Designing a minibinder for a group II intron maturase-specific domain

The binder covers a mostly helical surface of its target, where arginines and lysines lie among aromatic side chains and a few loop residues. The target is a group II intron maturase-specific domain-containing protein from Eubacteriales, and the sequence may represent just one domain of it.

Target sequence: MHEKSYRRFKEKIREITNRNKGISMEYRLKRLNEITVGWINYFSIAKAKARIRSLEEWIRRRLRACIWKQWKKIKTKFINLKKLGVDKQKSWEYANTRKGYWRISKSPILQRTLTNTRLEKLGYKSISKRYQLIH

Starting binder, 70 residues: DEEKEDPLLLDLKEAEQNLESALASGKEQELRDAIADAESLMESFQKMGNREAFEAAERVKRRAQARLDQ

Predicted starting complex, target first:
């Protein structure tokens, strides 16, 4: 595997998933999918399954942080958490969290609400599924 | 595990970039976000035994806190 190419690939992912980048989630996911699908199609990687799975977990956490930031206001976070099935009390508790984006993005509450399936419905194309399809 | 540590090092690089943006803007919430992220990274790197990355995250926290104290 070309380690320099893989490092450049991960840096492109980091940049487009930066929660402070002022772009729509739709554009972010379009660009992310272009980067990842193109890379998976061009690079056959021996022993890649574990790498791809780990990378996808990292991508999903970063996308959750982006979504959490885009909700911005405590009221919006509360409304969205309730809409995604969190009870009223827990929705207020998490909406008022003092946890940073790193901690909230890997929290059980965001993993149970912004699920892998939910991210795919929003437009994220799973790189693990794409890898399995090609190999 | 090097595969898990590598993405965290990219997160640290981003945290350092976010600190510089927060310092330039002076926005209190951005500085508090930088501190919270740095503390989480410090915890992660401490568990992994990466002293250099821990100290880099600690510097992010100290610089953001100093700016808030102004």
């Amino acid at each position: 595997m070309h380690e320099k190419s893989y490092r450049r690939f991960k840096e492109k992912i980091r940049e487009i998933t930066n929660r402070n980048k002022g772009i729509s989630m739709e554009y972010r996911l379009k660009r992310l999918n272009e980067i990842t699908v193109g890379w998976i199609n061009y690079f056959s990687i021996a022993k890649a399954k574990a790498r791809i799975r780990s990378l996808e977990e990292w991508i999903r956490r970063r996308l959750r942080a982006c979504i959490w930031k885009q909700w911005k206001k405590i009221k919006t976070k509360f409304i969205n958490l309730k809409k995604l099935g969190v009870d009223k009390q827990k929705s207020w508790e998490y909406a008022n969290t003092r946890k940073g984006y790193w901690r909230i993005s890997k929290s059980p509450i965001l993993q149970r609400t912004l699920t892998n399936t939910r991210l795919e419905k929003l437009g994220y194309k799973s790189i693990s599924k794409r890898y399995q399809l090609i190999h | 595990d090097e595969e898990k540590e590598d993405p965290l090092l990219l997160d640290l690089k981003e945290a350092e970039q976010n600190l510089e943006s927060a310092l330039a803007s002076g926005k209190e919430q951005e500085l508090r976000d930088a501190i919270a992220d740095a503390e989480s990274l410090m915890e992660s790197f401490q568990k992994m035994g990466n002293r250099e990355a821990f100290e880099a995250a600690e510097r992010v926290k100290r610089r953001a806190q100093a700016r808030l104290d102004q």

The binder meets this surface with its first two helices. Each step makes one or more replacements in the running best, initially the starting design, and is judged against it. All structures and outcomes here are computed, and none is measured in a laboratory.

Step 1. Q: What does P7→A, in the binder's first helix, do? A: It is predicted to impair binding severely. P7 rests against the target's W58, and with alanine the binder has no reliable modelled placement. Alanine may offer too little nonpolar surface to the tryptophan ring. Proline stays.

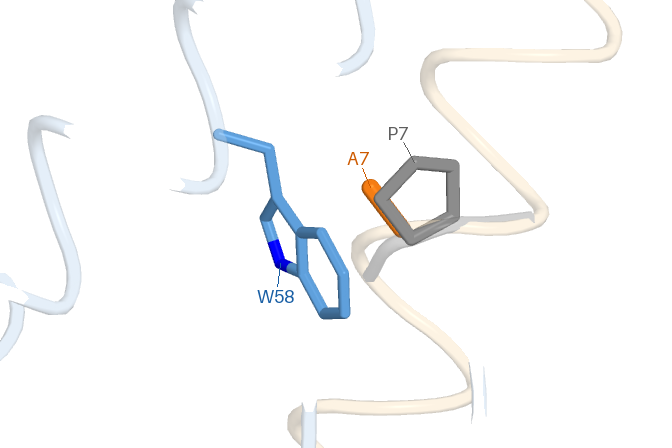
P7→A beside target W58, with the old side chain in gray, the new one in orange and target residues in blue. These views use one predicted model apiece and draw its polar contacts as dashes; only those that persist from model to model count as bonds in the text.

Step 2. Q: How does S40→A/S44→E, in the second helix, fare? A: The pair is predicted to improve binding. Position 40 shifts its contact from the target's W102 to R103. Where S44 only grazes target K106, E44 forms salt bridges with target R61 and K106 and a hydrogen bond to W102, although binder D11 loses its bridge to R61. An acid plausibly suits this basic patch, but neither replacement can be credited alone. Both enter the running best.

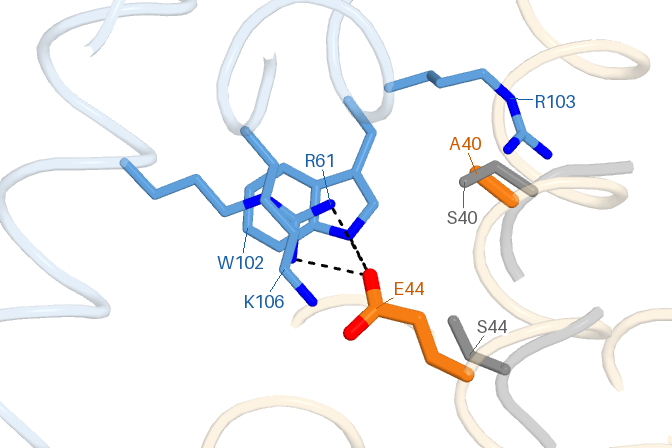
S40→A/S44→E with target R61, W102, R103 and K106.

Step 3. Q: What follows from E14→Y in the first helix? A: It is predicted to be highly damaging and is dropped. E14 lies against the target's R14 and N18 and forms salt bridges with R14 and R62. The variant cannot be placed with confidence, perhaps because a neutral ring cannot pair with two arginines as a carboxylate does.

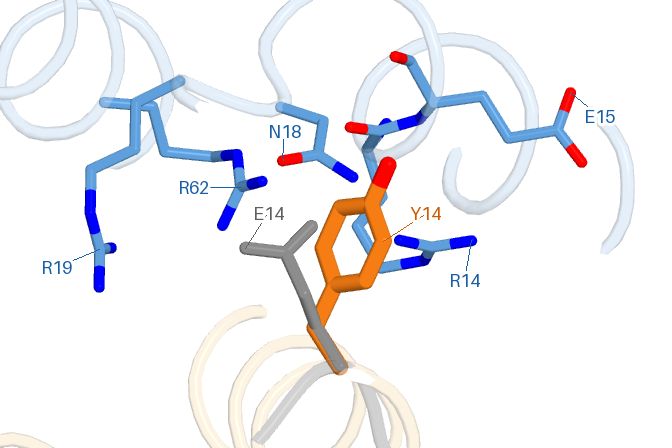
E14→Y among target R14, E15, N18, R19 and R62.

Step 4. Q: What is the effect of D11→E/D37→K, one replacement in each helix? A: Together they are predicted to impair binding greatly. D11 touches the target's W58 and W102, hydrogen-bonds to W58 and pairs with R62. D37 pairs with target R19 and bonds to the backbone of W102. No dependable complex emerges for the variant. Lysine may repel R19 and glutamate may be too long, but their effects cannot be separated. Both aspartates remain.

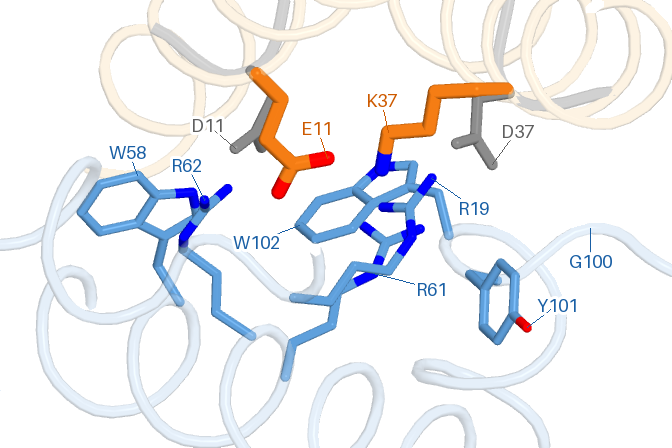
D11→E/D37→K with target residues including R19, W58, R62 and W102.

Step 5. Q: How does D33→E in the second helix compare? A: It is predicted to be tolerated, with about the same result. Either acid lies against the target's Y101, so the extra length seems to matter little. Elsewhere, polar links to target R61 and W102 pass from binder E44 to D11, and binder A40 gains contact with W102. The running best keeps D33.

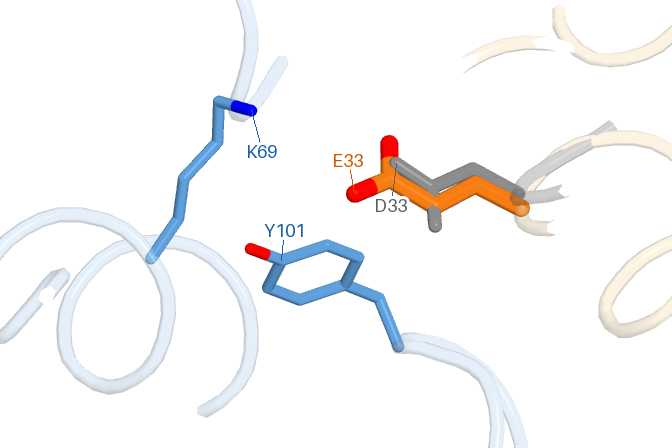
D33→E near target K69 and Y101.

Step 6. Q: What happens with E43→Y/E44→F in the second helix? A: The combination is predicted to be very damaging and is set aside. E43 forms a salt bridge with the target's R103, while E44 bridges to R61 and K106 and bonds to W102. With two aromatic rings, the binder's placement becomes uncertain. Lost charge is a likely cause, though the share of each position is unknown.

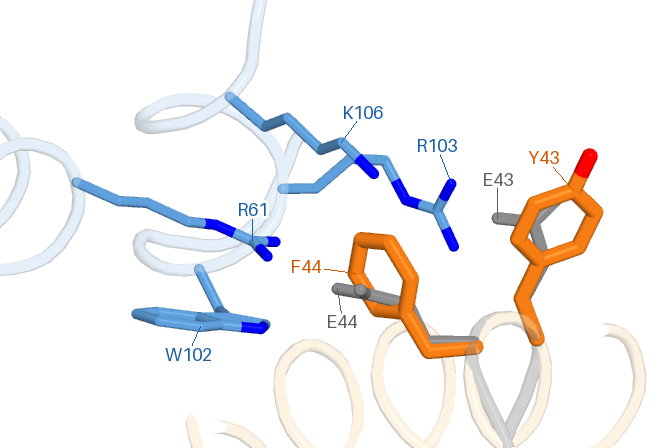
E43→Y/E44→F with target R61, W102, R103 and K106.

Step 7. Q: What does E14→A do? A: Alanine is predicted to impair binding sharply, so E14 stays. A methyl group cannot supply glutamate's bridges to the target's R14 and R62, and no trustworthy arrangement is found. Since a small and a large neutral residue both fare badly, the missing acid is a better explanation than crowding alone.

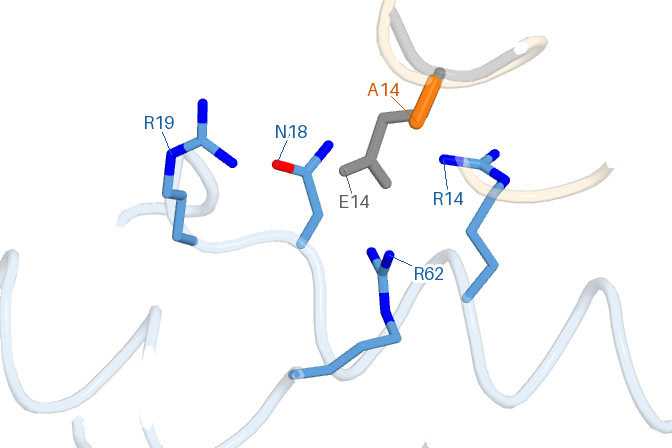
E14→A among target R14, N18, R19 and R62.

Step 8. Q: How does the design respond to D37→G? A: This replacement is predicted to be severely damaging and is discarded. Glycine removes the carboxylate that joins the target's R19 and the backbone of W102, leaving the bound position unresolved. Those links probably matter, although glycine may also loosen the second helix.

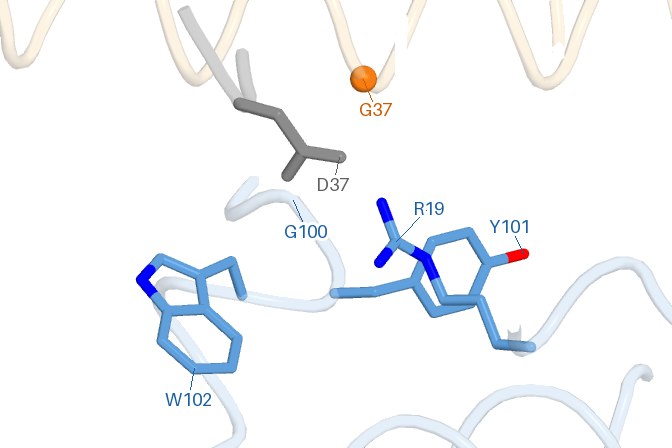
D37→G with target R19, G100, Y101 and W102.

Step 9. Q: What comes of D11→W? A: It is predicted to impair binding heavily, and D11 is retained. The aspartate fits against the target's W58 and W102 while pairing with R62, whereas the variant has no credible docking. Despite the aromatic neighbours, this site appears to suit a compact acid better than another bulky ring.

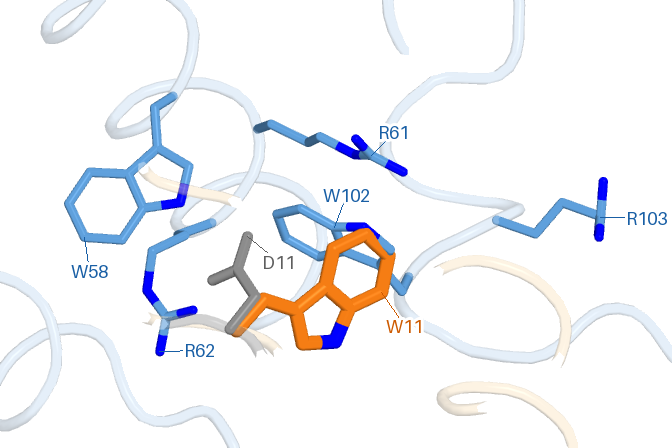
D11→W among target W58, R61, R62, W102 and R103.

Step 10. Q: What is the result of E44→T? A: Threonine is predicted to be damaging, though less drastically, and is not kept. It only brushes the target's W102, without glutamate's hydrogen bond or its bridges to R61 and K106. New links from binder D11 to target R61 and binder Q17 to target R14 do not make up the difference. Because A40 is unchanged, E44 appears to contribute in its own right, through reach, charge or both.

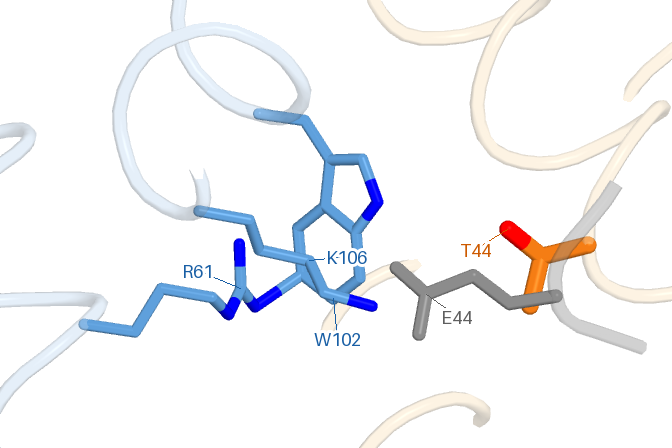
E44→T beside target R61, W102 and K106.

Step 11. Q: How does D33→L fare? A: It is predicted to impair binding greatly, so D33 remains. Leucine still rests on the target's Y101. Binder E44 loses its links to target R61 and W102, as in step 5, but this time D11 does not pick them up. The local contacts do not explain so large a drop, though the tolerance of glutamate suggests a preference for an acid.

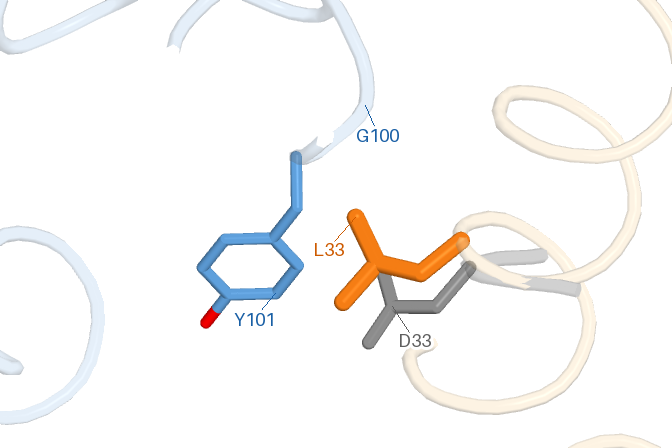
D33→L next to target G100 and Y101.

Step 12. Q: What does D6→R in the first helix bring? A: The charge reversal is predicted to be highly damaging and is rejected. D6 pairs with the target's K10, while arginine pairs with the target's E3 and sits near its positively charged R51. Among other shifts, binder L10 loses contact with target R14, and binder E44 loses its bonds to R61 and W102. Repulsion and lost contacts probably outweigh the new interactions.

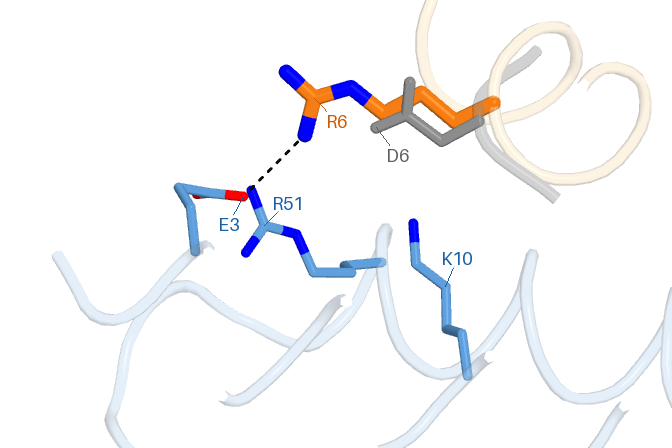
D6→R with target E3, K10 and R51.

Step 13. Q: What happens with N18→F in the binder's first helix? A: Phenylalanine is predicted to be advantageous and joins the running best. A hydrogen bond to the target's N20 gives way to packing against that loop residue, where a broad ring may be worth more than an exposed polar link. Binder D11 also takes over the bonds to target R61 and W102 from E44, and binder A40 gains contact with W102.

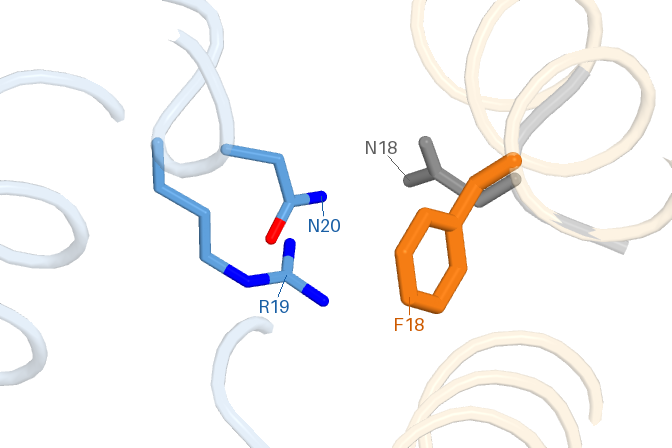
N18→F beside target R19 and N20.

Step 14. Q: What is the effect of L10→A/E39→R, spanning both helices? A: The pair is predicted to impair binding severely, and neither is kept. L10 nestles against the target's K10, R14 and W58, while E39 hardly reaches R103. The variant yields no convincing complex. Lost nonpolar packing is a plausible cause, but added positive charge near R103 could also contribute.

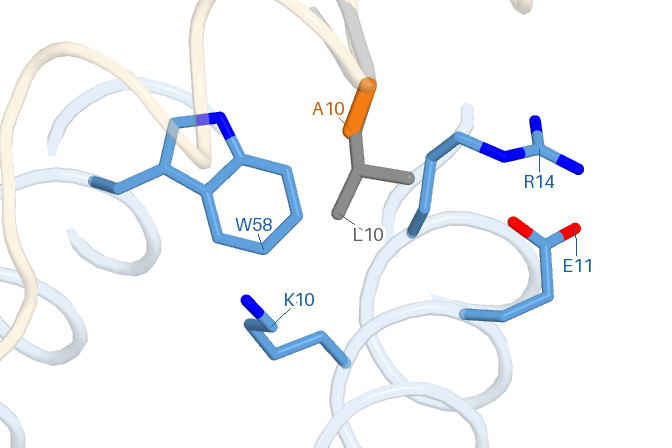
L10→A among target K10, E11, R14 and W58.

Step 15. Q: How does E3→Y/E14→W in the first helix compare? A: It is predicted to be very damaging, and both glutamates stay. Binder E3 packs and pairs with the target's R51 and has a backbone hydrogen bond with S54, while E14 bridges target R14 and R62. The variant's placement is unreliable. This fits the earlier results at position 14 and says little about position 3 alone.

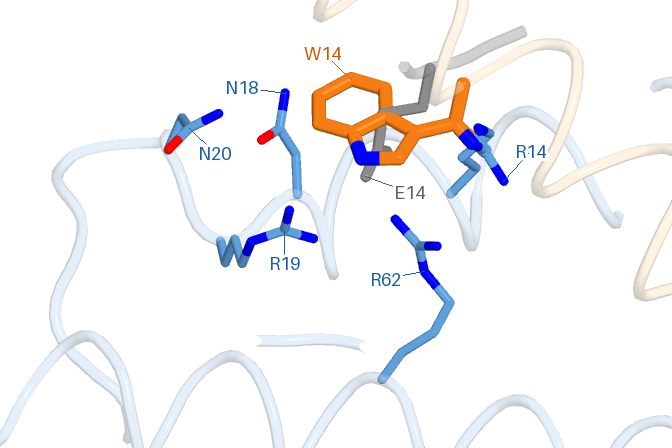
E14→W with target R14, N18, R19, N20 and R62.

Step 16. Q: What follows from E43→K/E44→G? A: These replacements are predicted to impair binding sharply and are dropped. In the running best, E43 pairs with the target's R103 and E44 now simply leans on W102. No clear binding mode appears for the variant. Lysine could repel R103, and glycine could cost both packing and helix stability.

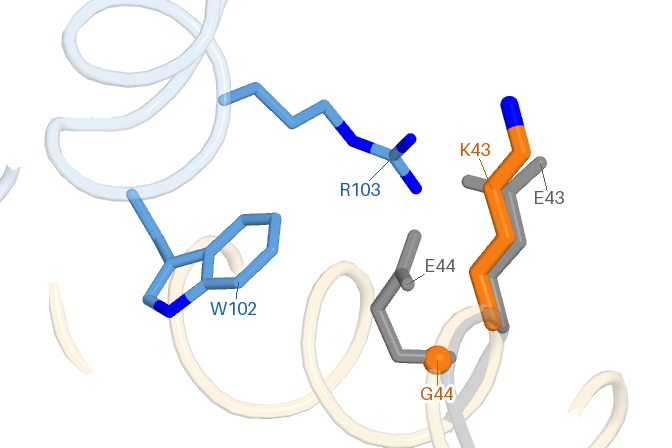
E43→K/E44→G near target W102 and R103.

Step 17. Q: What does E43→Q do? A: It is predicted to be severely damaging, so E43 remains. Glutamine has nearly the shape of glutamate but cannot form its salt bridge with the target's R103, and the binder is no longer placed reliably. This single replacement points to the charge itself as important.

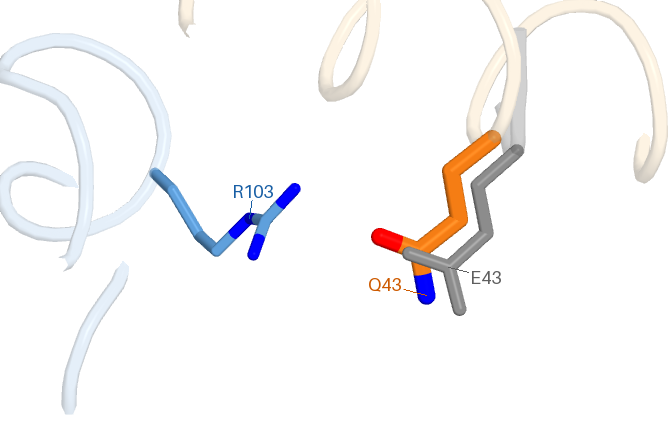
E43→Q beside target R103.

Step 18. Q: What comes of P7→L? A: Leucine is predicted to improve binding greatly and is carried forward. It keeps proline's packing and backbone hydrogen bond with the target's W58 and also reaches S54 and L55. Binder E3 gains packing and a hydrogen bond with target Y6, plus a salt bridge with K10. Taken with step 1, this suggests a space that a larger nonpolar side chain fills better.

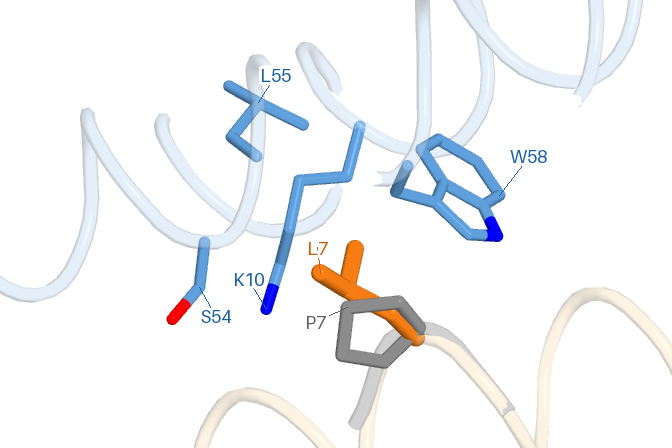
P7→L with target K10, S54, L55 and W58.

Step 19. Q: How does Q17→E in the first helix fare? A: It is predicted to be tolerated, leaving binding essentially unchanged. A hydrogen bond to the target's R14 becomes a salt bridge. That arginine already pairs with binder E14, which may be why another acid adds little. The running best keeps Q17.

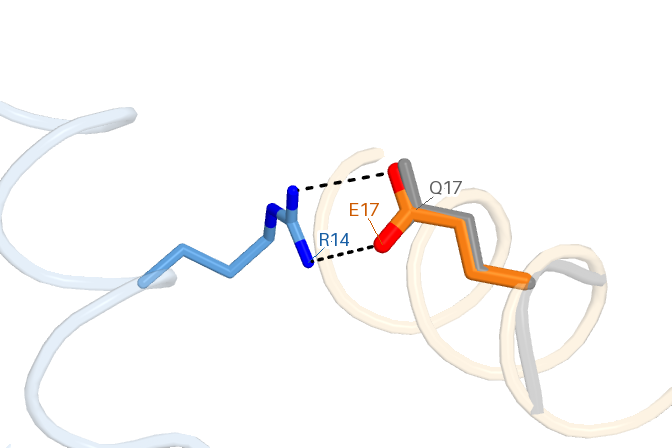
Q17→E beside target R14.

The best design overall comes from step 18 and carries P7→L/N18→F/S40→A/S44→E. Its interface is modelled with confidence, and it is predicted to bind far better than the starting design.

Final binder: DEEKEDLLLLDLKEAEQFLESALASGKEQELRDAIADAEALMEEFQKMGNREAFEAAERVKRRAQARLDQ

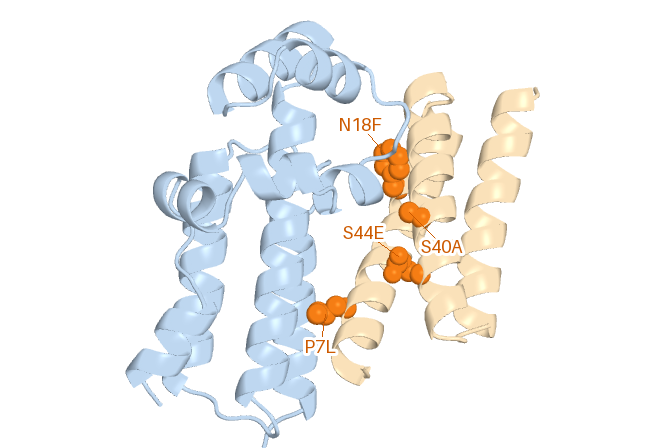
The whole final complex, with the target in pale blue, the binder in pale orange and side chains that differ from the start as orange spheres.

For this target, the predictions favor well-placed acids around nonpolar packing. The clearest needs are binder D11 facing target R61, R62 and the two tryptophans, E14 facing target R14 and R62, D37 facing target R19, and E43 facing target R103. Binder D6 and E44 are also preferred over the alternatives tried, and position 33 accepts either acid.

For packing, the predictions favor leucine at binder position 7 against target S54, L55 and W58, and phenylalanine at position 18 against target N20. Binder L10 lies on target W58, and binder L8, A40 and L41 on target W102, although none of these four is tested alone. The changes to avoid are neutralizing or reversing the interface acids, even with a similar shape or a large ring, and shrinking position 7. An added salt bridge, as at position 17, does not by itself bring better predicted binding.